# Mutating an antibody Fv against a HicA family toxin

The target was a bacterial type II toxin-antitoxin system HicA family toxin.

Target sequence: MKAREFDSVVAKFRMETRHGRDLHAWLTYEGKVLVRTKRSGGRDDHPKDLVRSQLKLDEQQLHAAIRCTFGREDYLAHLRKKGII

Starting Fv, with heavy chain (HC) and light chain (LC) each numbered sequentially: VH: EVQLVESGPALVKPTQTLTLTCSFSGFSIITDIVQLSWIRQPPGKALEWLALIELNEDPDYITYSSSLKTRLTISKDTSKSQVVLTMTNMDPVDTATYYCARILFLAKVYSNYFDLWGRGTLVTVSS VL: QPVLTQPPSASGTPGQRVTISCSGSSSNIGRDAVSWYQQVPGTAPKLLIYGNNKRPSGVPDRFSGSKSATSASLAISGLQSEDEADYYCAAEDESDSDPFVFGGGTKLTVL

This is the structural model for those sequences.
Amino acid sequence: MKAREFDSVVAKFRMETRHGRDLHAWLTYEGKVLVRTKRSGGRDDHPKDLVRSQLKLDEQQLHAAIRCTFGREDYLAHLRKKGII
Amino acid sequence: EVQLVESGPALVKPTQTLTLTCSFSGFSIITDIVQLSWIRQPPGKALEWLALIELNEDPDYITYSSSLKTRLTISKDTSKSQVVLTMTNMDPVDTATYYCARILFLAKVYSNYFDLWGRGTLVTVSS
Amino acid sequence: QPVLTQPPSASGTPGQRVTISCSGSSSNIGRDAVSWYQQVPGTAPKLLIYGNNKRPSGVPDRFSGSKSATSASLAISGLQSEDEADYYCAAEDESDSDPFVFGGGTKLTVL
Repeated sequence: MKAREFDSVVAKFRMETRHGRDLHAWLTYEGKVLVRTKRSGGRDDHPKDLVRSQLKLDEQQLHAAIRCTFGREDYLAHLRKKGII
Repeated sequence: EVQLVESGPALVKPTQTLTLTCSFSGFSIITDIVQLSWIRQPPGKALEWLALIELNEDPDYITYSSSLKTRLTISKDTSKSQVVLTMTNMDPVDTATYYCARILFLAKVYSNYFDLWGRGTLVTVSS
Repeated sequence: QPVLTQPPSASGTPGQRVTISCSGSSSNIGRDAVSWYQQVPGTAPKLLIYGNNKRPSGVPDRFSGSKSATSASLAISGLQSEDEADYYCAAEDESDSDPFVFGGGTKLTVL
């Protein structure tokens, strides 16, 4: 996945970020960190399957988060269904 | 009670492959992000970080020490509550106590830290 | 060659306050939180301080941590004989290929 796609999903889910050598992102909900992911600083493709797994998403959900209307509330509902919340 | 227990051979000959197992218990990997790390300490020397693995679902999130990357493999079997480290081509300089440790994350100040350590297992590499 | 520099030894008498320094760089302590570990001889390390200055449950409040710029400090007030141990600082490093770096350790002797 491209760095821009990663950044779009992070913004759409309103994840917290920290820049360093990598861009780290995590989601806090009600005082608890639910998920963490990261990307390298380069523009090259990042490991999409690793990012998807860290976000607890299937391929269709990640595609919808990148390209469609799958947003933060859909993501929180998904995490509730998985028992993470 | 939360526990980490290292197991493996006490003695390894040079060039052999070391296999260490960390058995974990007493905490959930379903609701929390949990990572396990291997750290070693040569006798009378400082701690050296080796590798980490995330215990949550697949695929594995893994990072290795840059200087030892070609010799290390870490894997998990969450159904057995185990993490396994292999280290190839052992040398007498690899004689150390090997620790398994849990990593927790405090988001507010962006802190990853080793909150729980196993007792360690001494591995001696000798002819 | 440890990325984080600690004095190799420190000493004090019971009741005194001692400090142990940990000197790093802008790529580690300057960006990321410091943790401290106590290792009593012959035992495994134990978490003493995390998040620069936080104590886990069971660690007495006479242990405190602080951080300024690229350096951190562990302070032990009311020194006790049981505090005789090795102390290690640790942090993440953003410029090194390794995500975690340790200090070389400080051997604290209680006289």

All structures were computed, and every verdict on binding came from a prediction about the interface rather than a measurement.

## The CDR3 loops

The first mutant, HC Y110V, was predicted to bind far more weakly than the starting design. In CDR-H3, the tyrosine had rested against R18, H24 and W26 on the target's strands and formed hydrogen bonds with target H24 and R36. With valine, the complex could not be modelled with confidence. A short, branched side chain offers neither a broad ring nor a hydroxyl, and this mutant alone could not show which loss mattered. The starting design remained the current lead.

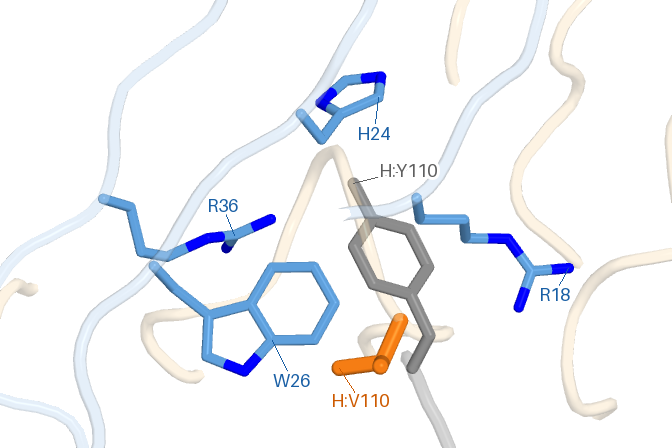
HC Y110V is overlaid on the earlier design's pose, with the old side chain in gray, the new one in orange, and target R18, H24, W26 and R36 in blue. Each close-up shows one of several predicted models, with close polar atoms joined by dashes; the text goes by what most predictions agree on, which may be fewer bonds.

With LC P99L, affinity was expected to stay about where it was. Neither proline nor leucine at this CDR-L3 position made persistent contact with the target, so the extra hydrophobic surface apparently had nothing to engage. The mutation was not kept.

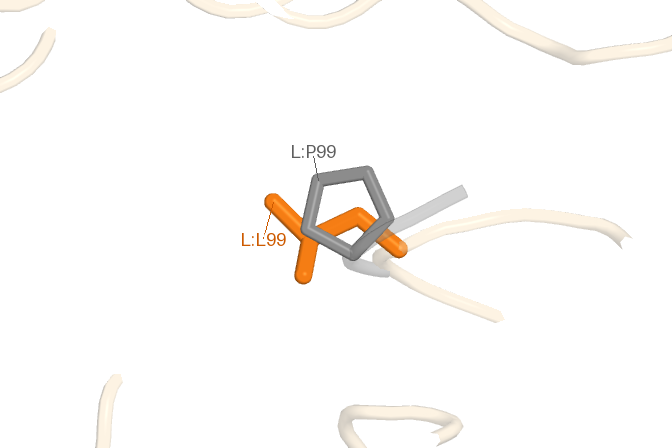
LC P99L is shown with no target residue near enough to be drawn.

According to the structural model, HC L104E increased binding, and this mutant became the current lead. Neither side chain at this CDR-H3 position touched the target consistently, and the contacts changed elsewhere. HC E54 gained a hydrogen bond to target Q54 and HC P59 settled against target D49, while HC I33 lost contact with target L34. The glutamate may have shifted the loops or complemented the many basic residues of the site from a distance, but no direct contact explained the gain.

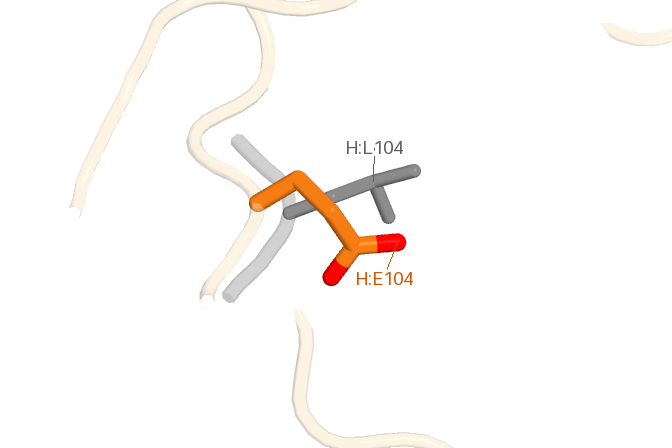
HC L104E is shown with no target residue within drawing range.

The prediction for the neighboring mutation, HC F105D, was that it greatly weakened binding. The phenylalanine had lain against target W26, V33 and R36, and the aspartate mutant yielded no reliable bound arrangement. An acid might seem a natural partner for arginine, but tryptophan and valine present largely nonpolar surfaces, where a small charged group is costly to bury. Losing the ring's coverage of this patch probably outweighed any attraction, and F105 stayed in the current lead.

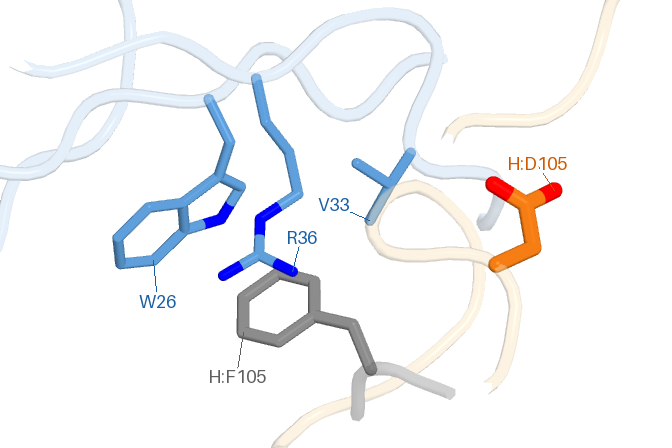
HC F105D is superimposed on the earlier design's pose beside target W26, V33 and R36.

## CDR-H2 and CDR-H1

With HC E54L, predicted affinity fell sharply. In the current lead, this CDR-H2 glutamate formed a hydrogen bond with Q54 in a target helix. A leucine side chain cannot make that bond, and the mutant's placement on the target was uncertain. The result suggested a need for a polar or acidic group here, although the loss of the bond could not be separated from the loss of charge or an effect on the loop. The glutamate was retained.

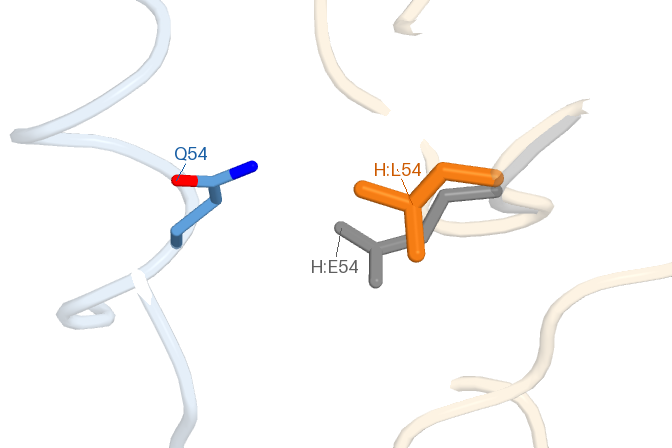
HC E54L is shown beside target Q54.

In the structural model, HC I33F increased binding to the target. The CDR-H1 isoleucine had touched target V35 and R36, whereas phenylalanine touched only R36. Meanwhile, in CDR-H2, HC N56 came against target S53 and Q54, and HC E57 formed a salt bridge with target K82. Since the mutated residue itself reached less of the target, the benefit may have come from the larger ring changing how the neighboring loop sat. This mutant, carrying HC L104E + I33F, became the current lead.

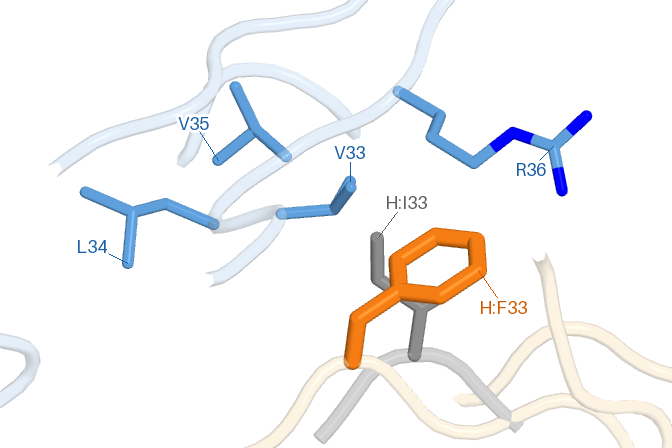
HC I33F is shown against target V33, L34, V35 and R36.

The calculations suggested that HC P59V strengthened binding. The CDR-H2 proline had contacted helical residues D49 and L50 of the target and made a backbone hydrogen bond to target S53. Valine preserved these interactions and also fitted snugly against S53. Next door, HC D58 exchanged a backbone hydrogen bond to target R52 for a salt bridge with that arginine and gained a hydrogen bond to target S53, while HC N56 lost its contacts with target S53 and Q54.

Proline's ring restricts the backbone, whereas valine supplies a similarly compact nonpolar group with more freedom. That freedom plausibly let the loop fit the helix more closely and turn its aspartate toward the arginine. The mutation joined the current lead.

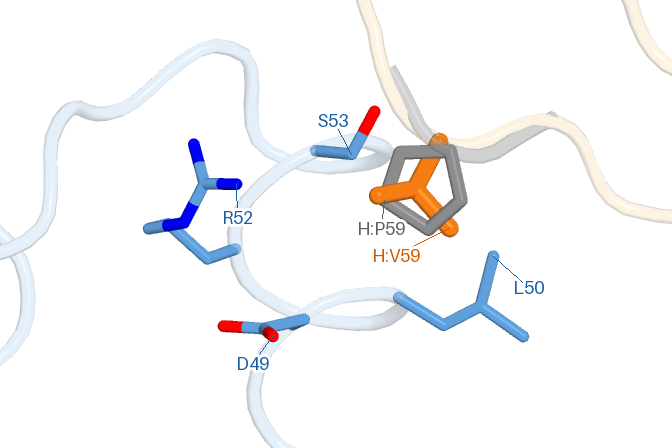
HC P59V is shown with target D49, L50, R52 and S53.

With HC D60G, affinity was expected to drop steeply. Both aspartate and glycine only grazed target L50, but the preceding CDR-H2 residues suffered. HC V59 lost contact with target D49 and S53, and the hydrogen bond from HC D58 to target S53 gave way to simple contact. A new backbone hydrogen bond between HC T31 and target K32, and closer contact between HC E54 and target Q54, evidently did not compensate. Glycine may have made the loop too flexible, and it also removed a negative charge. The current lead kept D60, a residue that seemed to matter despite hardly meeting the target.

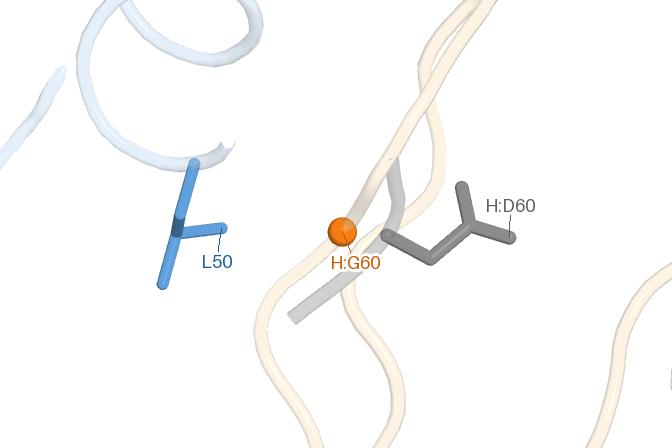
HC D60G is shown near target L50.

## CDR-H3 and the target's strands

According to the model, HC Y110F left binding essentially unaffected. Phenylalanine kept the contacts with target R18, H24 and W26 but lost the hydrogen bonds to target H24 and R36. This mutant separated the two features that valine had removed together: the hydroxyl appeared dispensable as long as the ring remained. A flat aromatic face is well suited to lying against histidine, tryptophan and arginine side chains. With no clear gain, the current lead retained tyrosine.

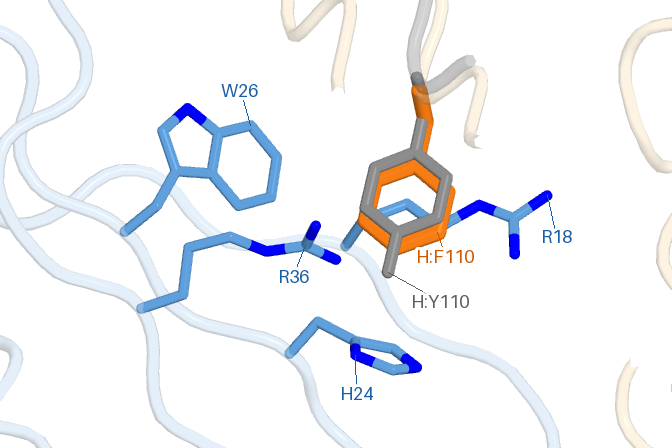
HC Y110F is shown among target R18, H24, W26 and R36.

The prediction was that HC F105L weakened binding severely. Of the phenylalanine's target partners, W26, V33 and R36, leucine reached only V33. Nearby HC A107 also lost contact with target W26, although HC Q35 gained a hydrogen bond to target R36. Taken with the aspartate mutant, this implied that hydrophobicity alone was insufficient. The position seemed to need the size and flatness of a ring to span the patch, and the mutation was discarded.

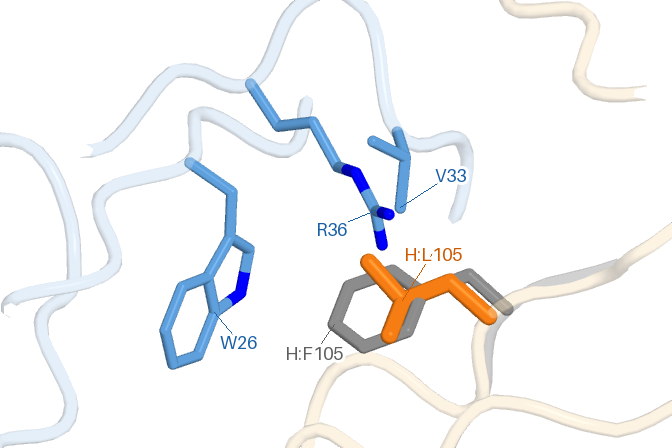
HC F105L is shown with target W26, V33 and R36.

With HC Y110E, computed affinity decreased greatly. Glutamate could in principle have paired with target R18 or R36, but no dependable model of the complex emerged. Its narrow, charged side chain was probably a poor substitute for the ring that had covered target R18, H24 and W26. The current lead was unchanged.

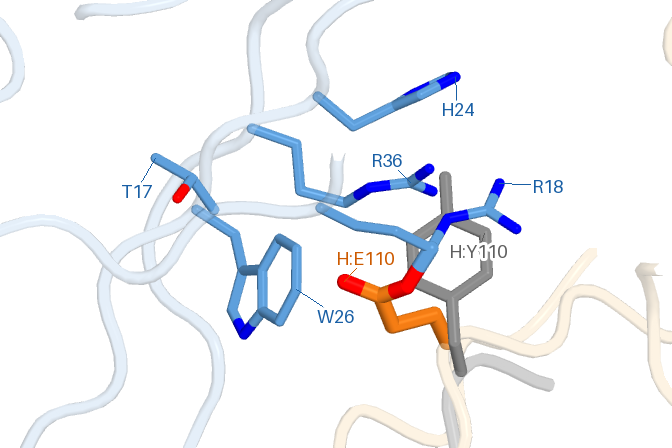
HC Y110E is shown near target T17, R18, H24, W26 and R36.

## The CDR1 and CDR3 loops of both chains

The structural model indicated that HC T31I left binding about the same. In the current lead, this CDR-H1 threonine touched G83 and I84 in a loop near the target's C terminus. Isoleucine touched the same residues, and HC N56 regained contact with target S53. Both side chains are branched at the beta carbon, and the more hydrophobic one apparently found little extra surface to bury. Threonine was kept.

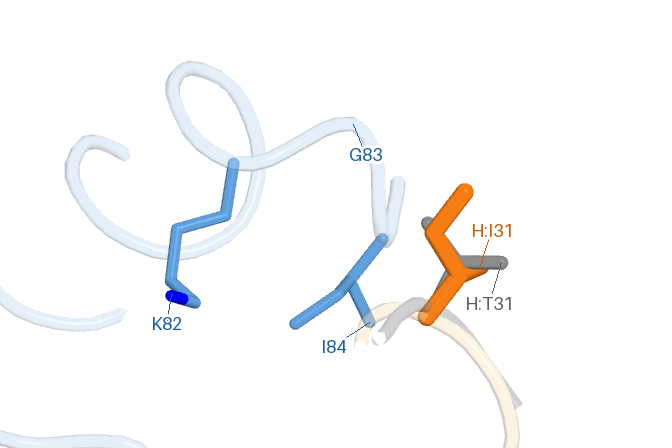
HC T31I is shown beside target K82, G83 and I84.

The calculations suggested that LC D32N left binding largely unchanged. The CDR-L1 aspartate had formed a salt bridge with target R18, and asparagine replaced it with a hydrogen bond to the same arginine. A neutral polar partner of similar shape therefore seemed adequate here. The mutation was not carried forward.

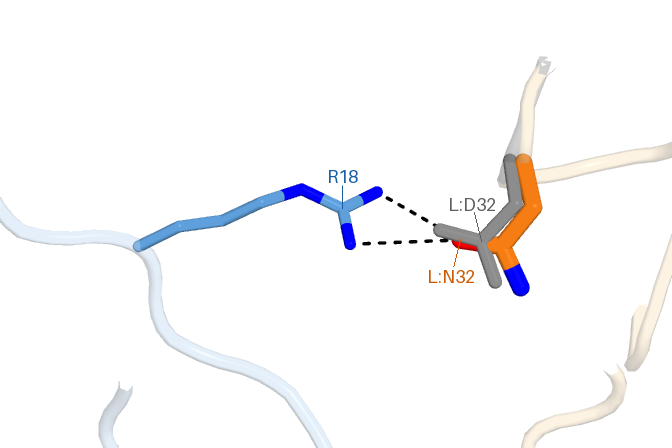
LC D32N is shown with target R18.

With HC F33I, which restored the original CDR-H1 residue, affinity was predicted to increase. Phenylalanine had touched only target R36, whereas isoleucine now lay along target V33, L34, V35 and R36. HC I29 also gained a backbone hydrogen bond to target K56, while HC T31 lost contact with target I84. This mutant became the current lead.

The opposite mutation had also been favored, but before HC P59V was present. One interpretation was that phenylalanine had helped position CDR-H2, and that once valine had improved that loop's fit, isoleucine's broader contact with the strand became more valuable. The preference at this position thus appeared to depend on the surrounding sequence.

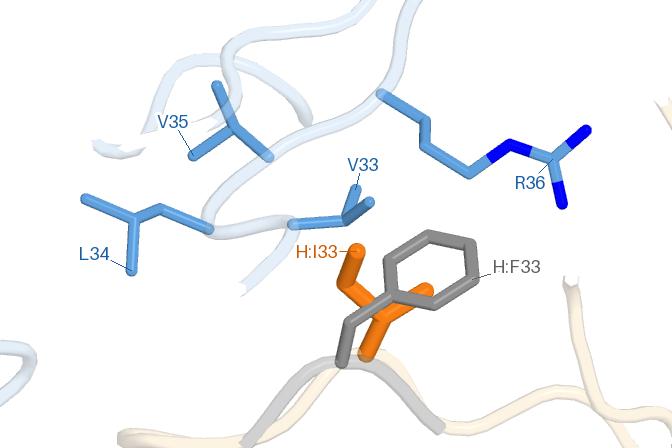
HC F33I is shown along target V33, L34, V35 and R36.

According to the structural model, HC Y110D greatly decreased binding. Aspartate still touched target R18 and H24 and even formed a salt bridge with R18, but it lost the tyrosine's contact with target W26 and its hydrogen bond to H24. LC R31 and LC E94 lost hydrogen bonds to the backbone of target H19 and R21, respectively. Neither a new hydrogen bond from HC Q35 to target R36 nor the end of a close like-charge approach between LC R31 and target R18 offset the damage. As with valine and glutamate, the missing ring was the likeliest cause, and tyrosine stayed.

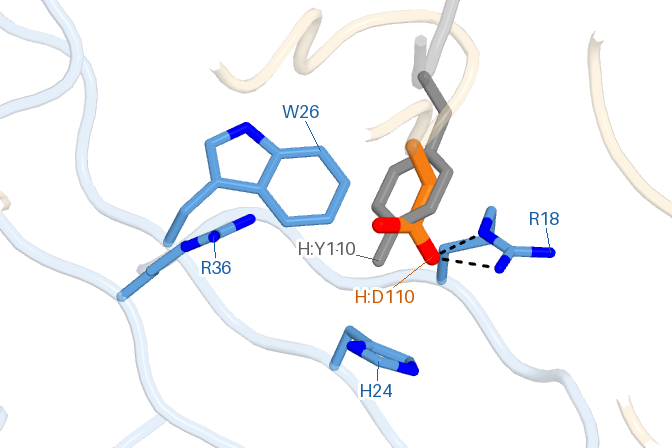
HC Y110D is shown among target R18, H24, W26 and R36.

The prediction for LC D96Y was that binding hardly changed. The CDR-L3 aspartate had only brushed R21 in a target loop, whereas the tyrosine residue made a backbone hydrogen bond to it. LC E94 also gained a backbone hydrogen bond to target R21, and LC R31 came to rest against target R18. These additions brought no clear benefit, perhaps because polar groups at an interface's edge can be satisfied as easily by water. The mutation was not kept.

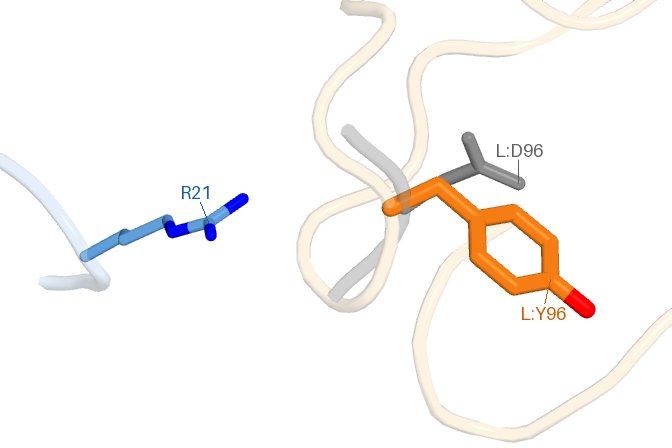
LC D96Y is shown beside target R21.

## The interface as a whole

The best design was the current lead obtained with HC F33I. Because that mutation reversed an earlier one, it differed from the start only by HC P59V + L104E. Its complex was modelled with confidence, and it was predicted to bind far more strongly than the starting Fv.

Final sequence: VH: EVQLVESGPALVKPTQTLTLTCSFSGFSIITDIVQLSWIRQPPGKALEWLALIELNEDVDYITYSSSLKTRLTISKDTSKSQVVLTMTNMDPVDTATYYCARIEFLAKVYSNYFDLWGRGTLVTVSS VL: QPVLTQPPSASGTPGQRVTISCSGSSSNIGRDAVSWYQQVPGTAPKLLIYGNNKRPSGVPDRFSGSKSATSASLAISGLQSEDEADYYCAAEDESDSDPFVFGGGTKLTVL

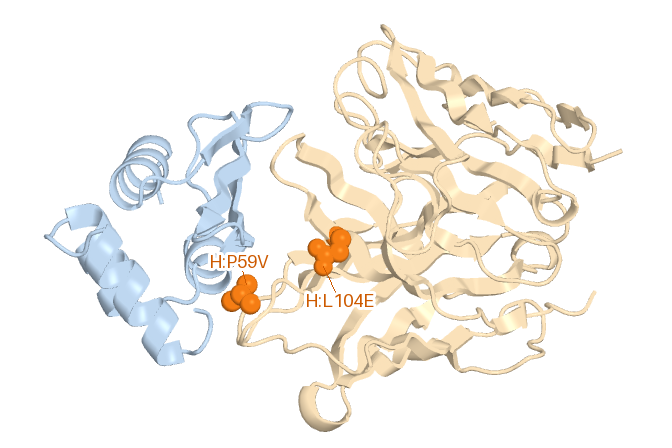
The whole final complex is shown with the target in pale blue, the binder in pale orange, and the side chains that differ from the start as orange spheres.

On the target's strands, the predictions favored two aromatic side chains from CDR-H3: phenylalanine at HC 105 across target W26, V33 and R36, and tyrosine or phenylalanine at HC 110 across target R18, H24 and W26. Beside them, isoleucine at HC 33 was preferred along target V33 to R36 once HC V59 was in place.

At the target's helices, the predictions favored a compact valine at HC 59 against target D49, L50 and S53, set in an acidic CDR-H2. HC E54 formed a hydrogen bond with target Q54, and HC D60 seemed to support the loop. HC D58 and E57 paired with target R52 and K82, although neither was tested by mutation. Glutamate was also preferred to leucine at HC 104, without direct contact. The LC positions tested were more tolerant, with either aspartate or asparagine at LC 32 serving target R18.

The changes to avoid, by these predictions, were aliphatic or acidic replacements for either aromatic ring, even with an arginine nearby, along with leucine at HC 54 and glycine at HC 60.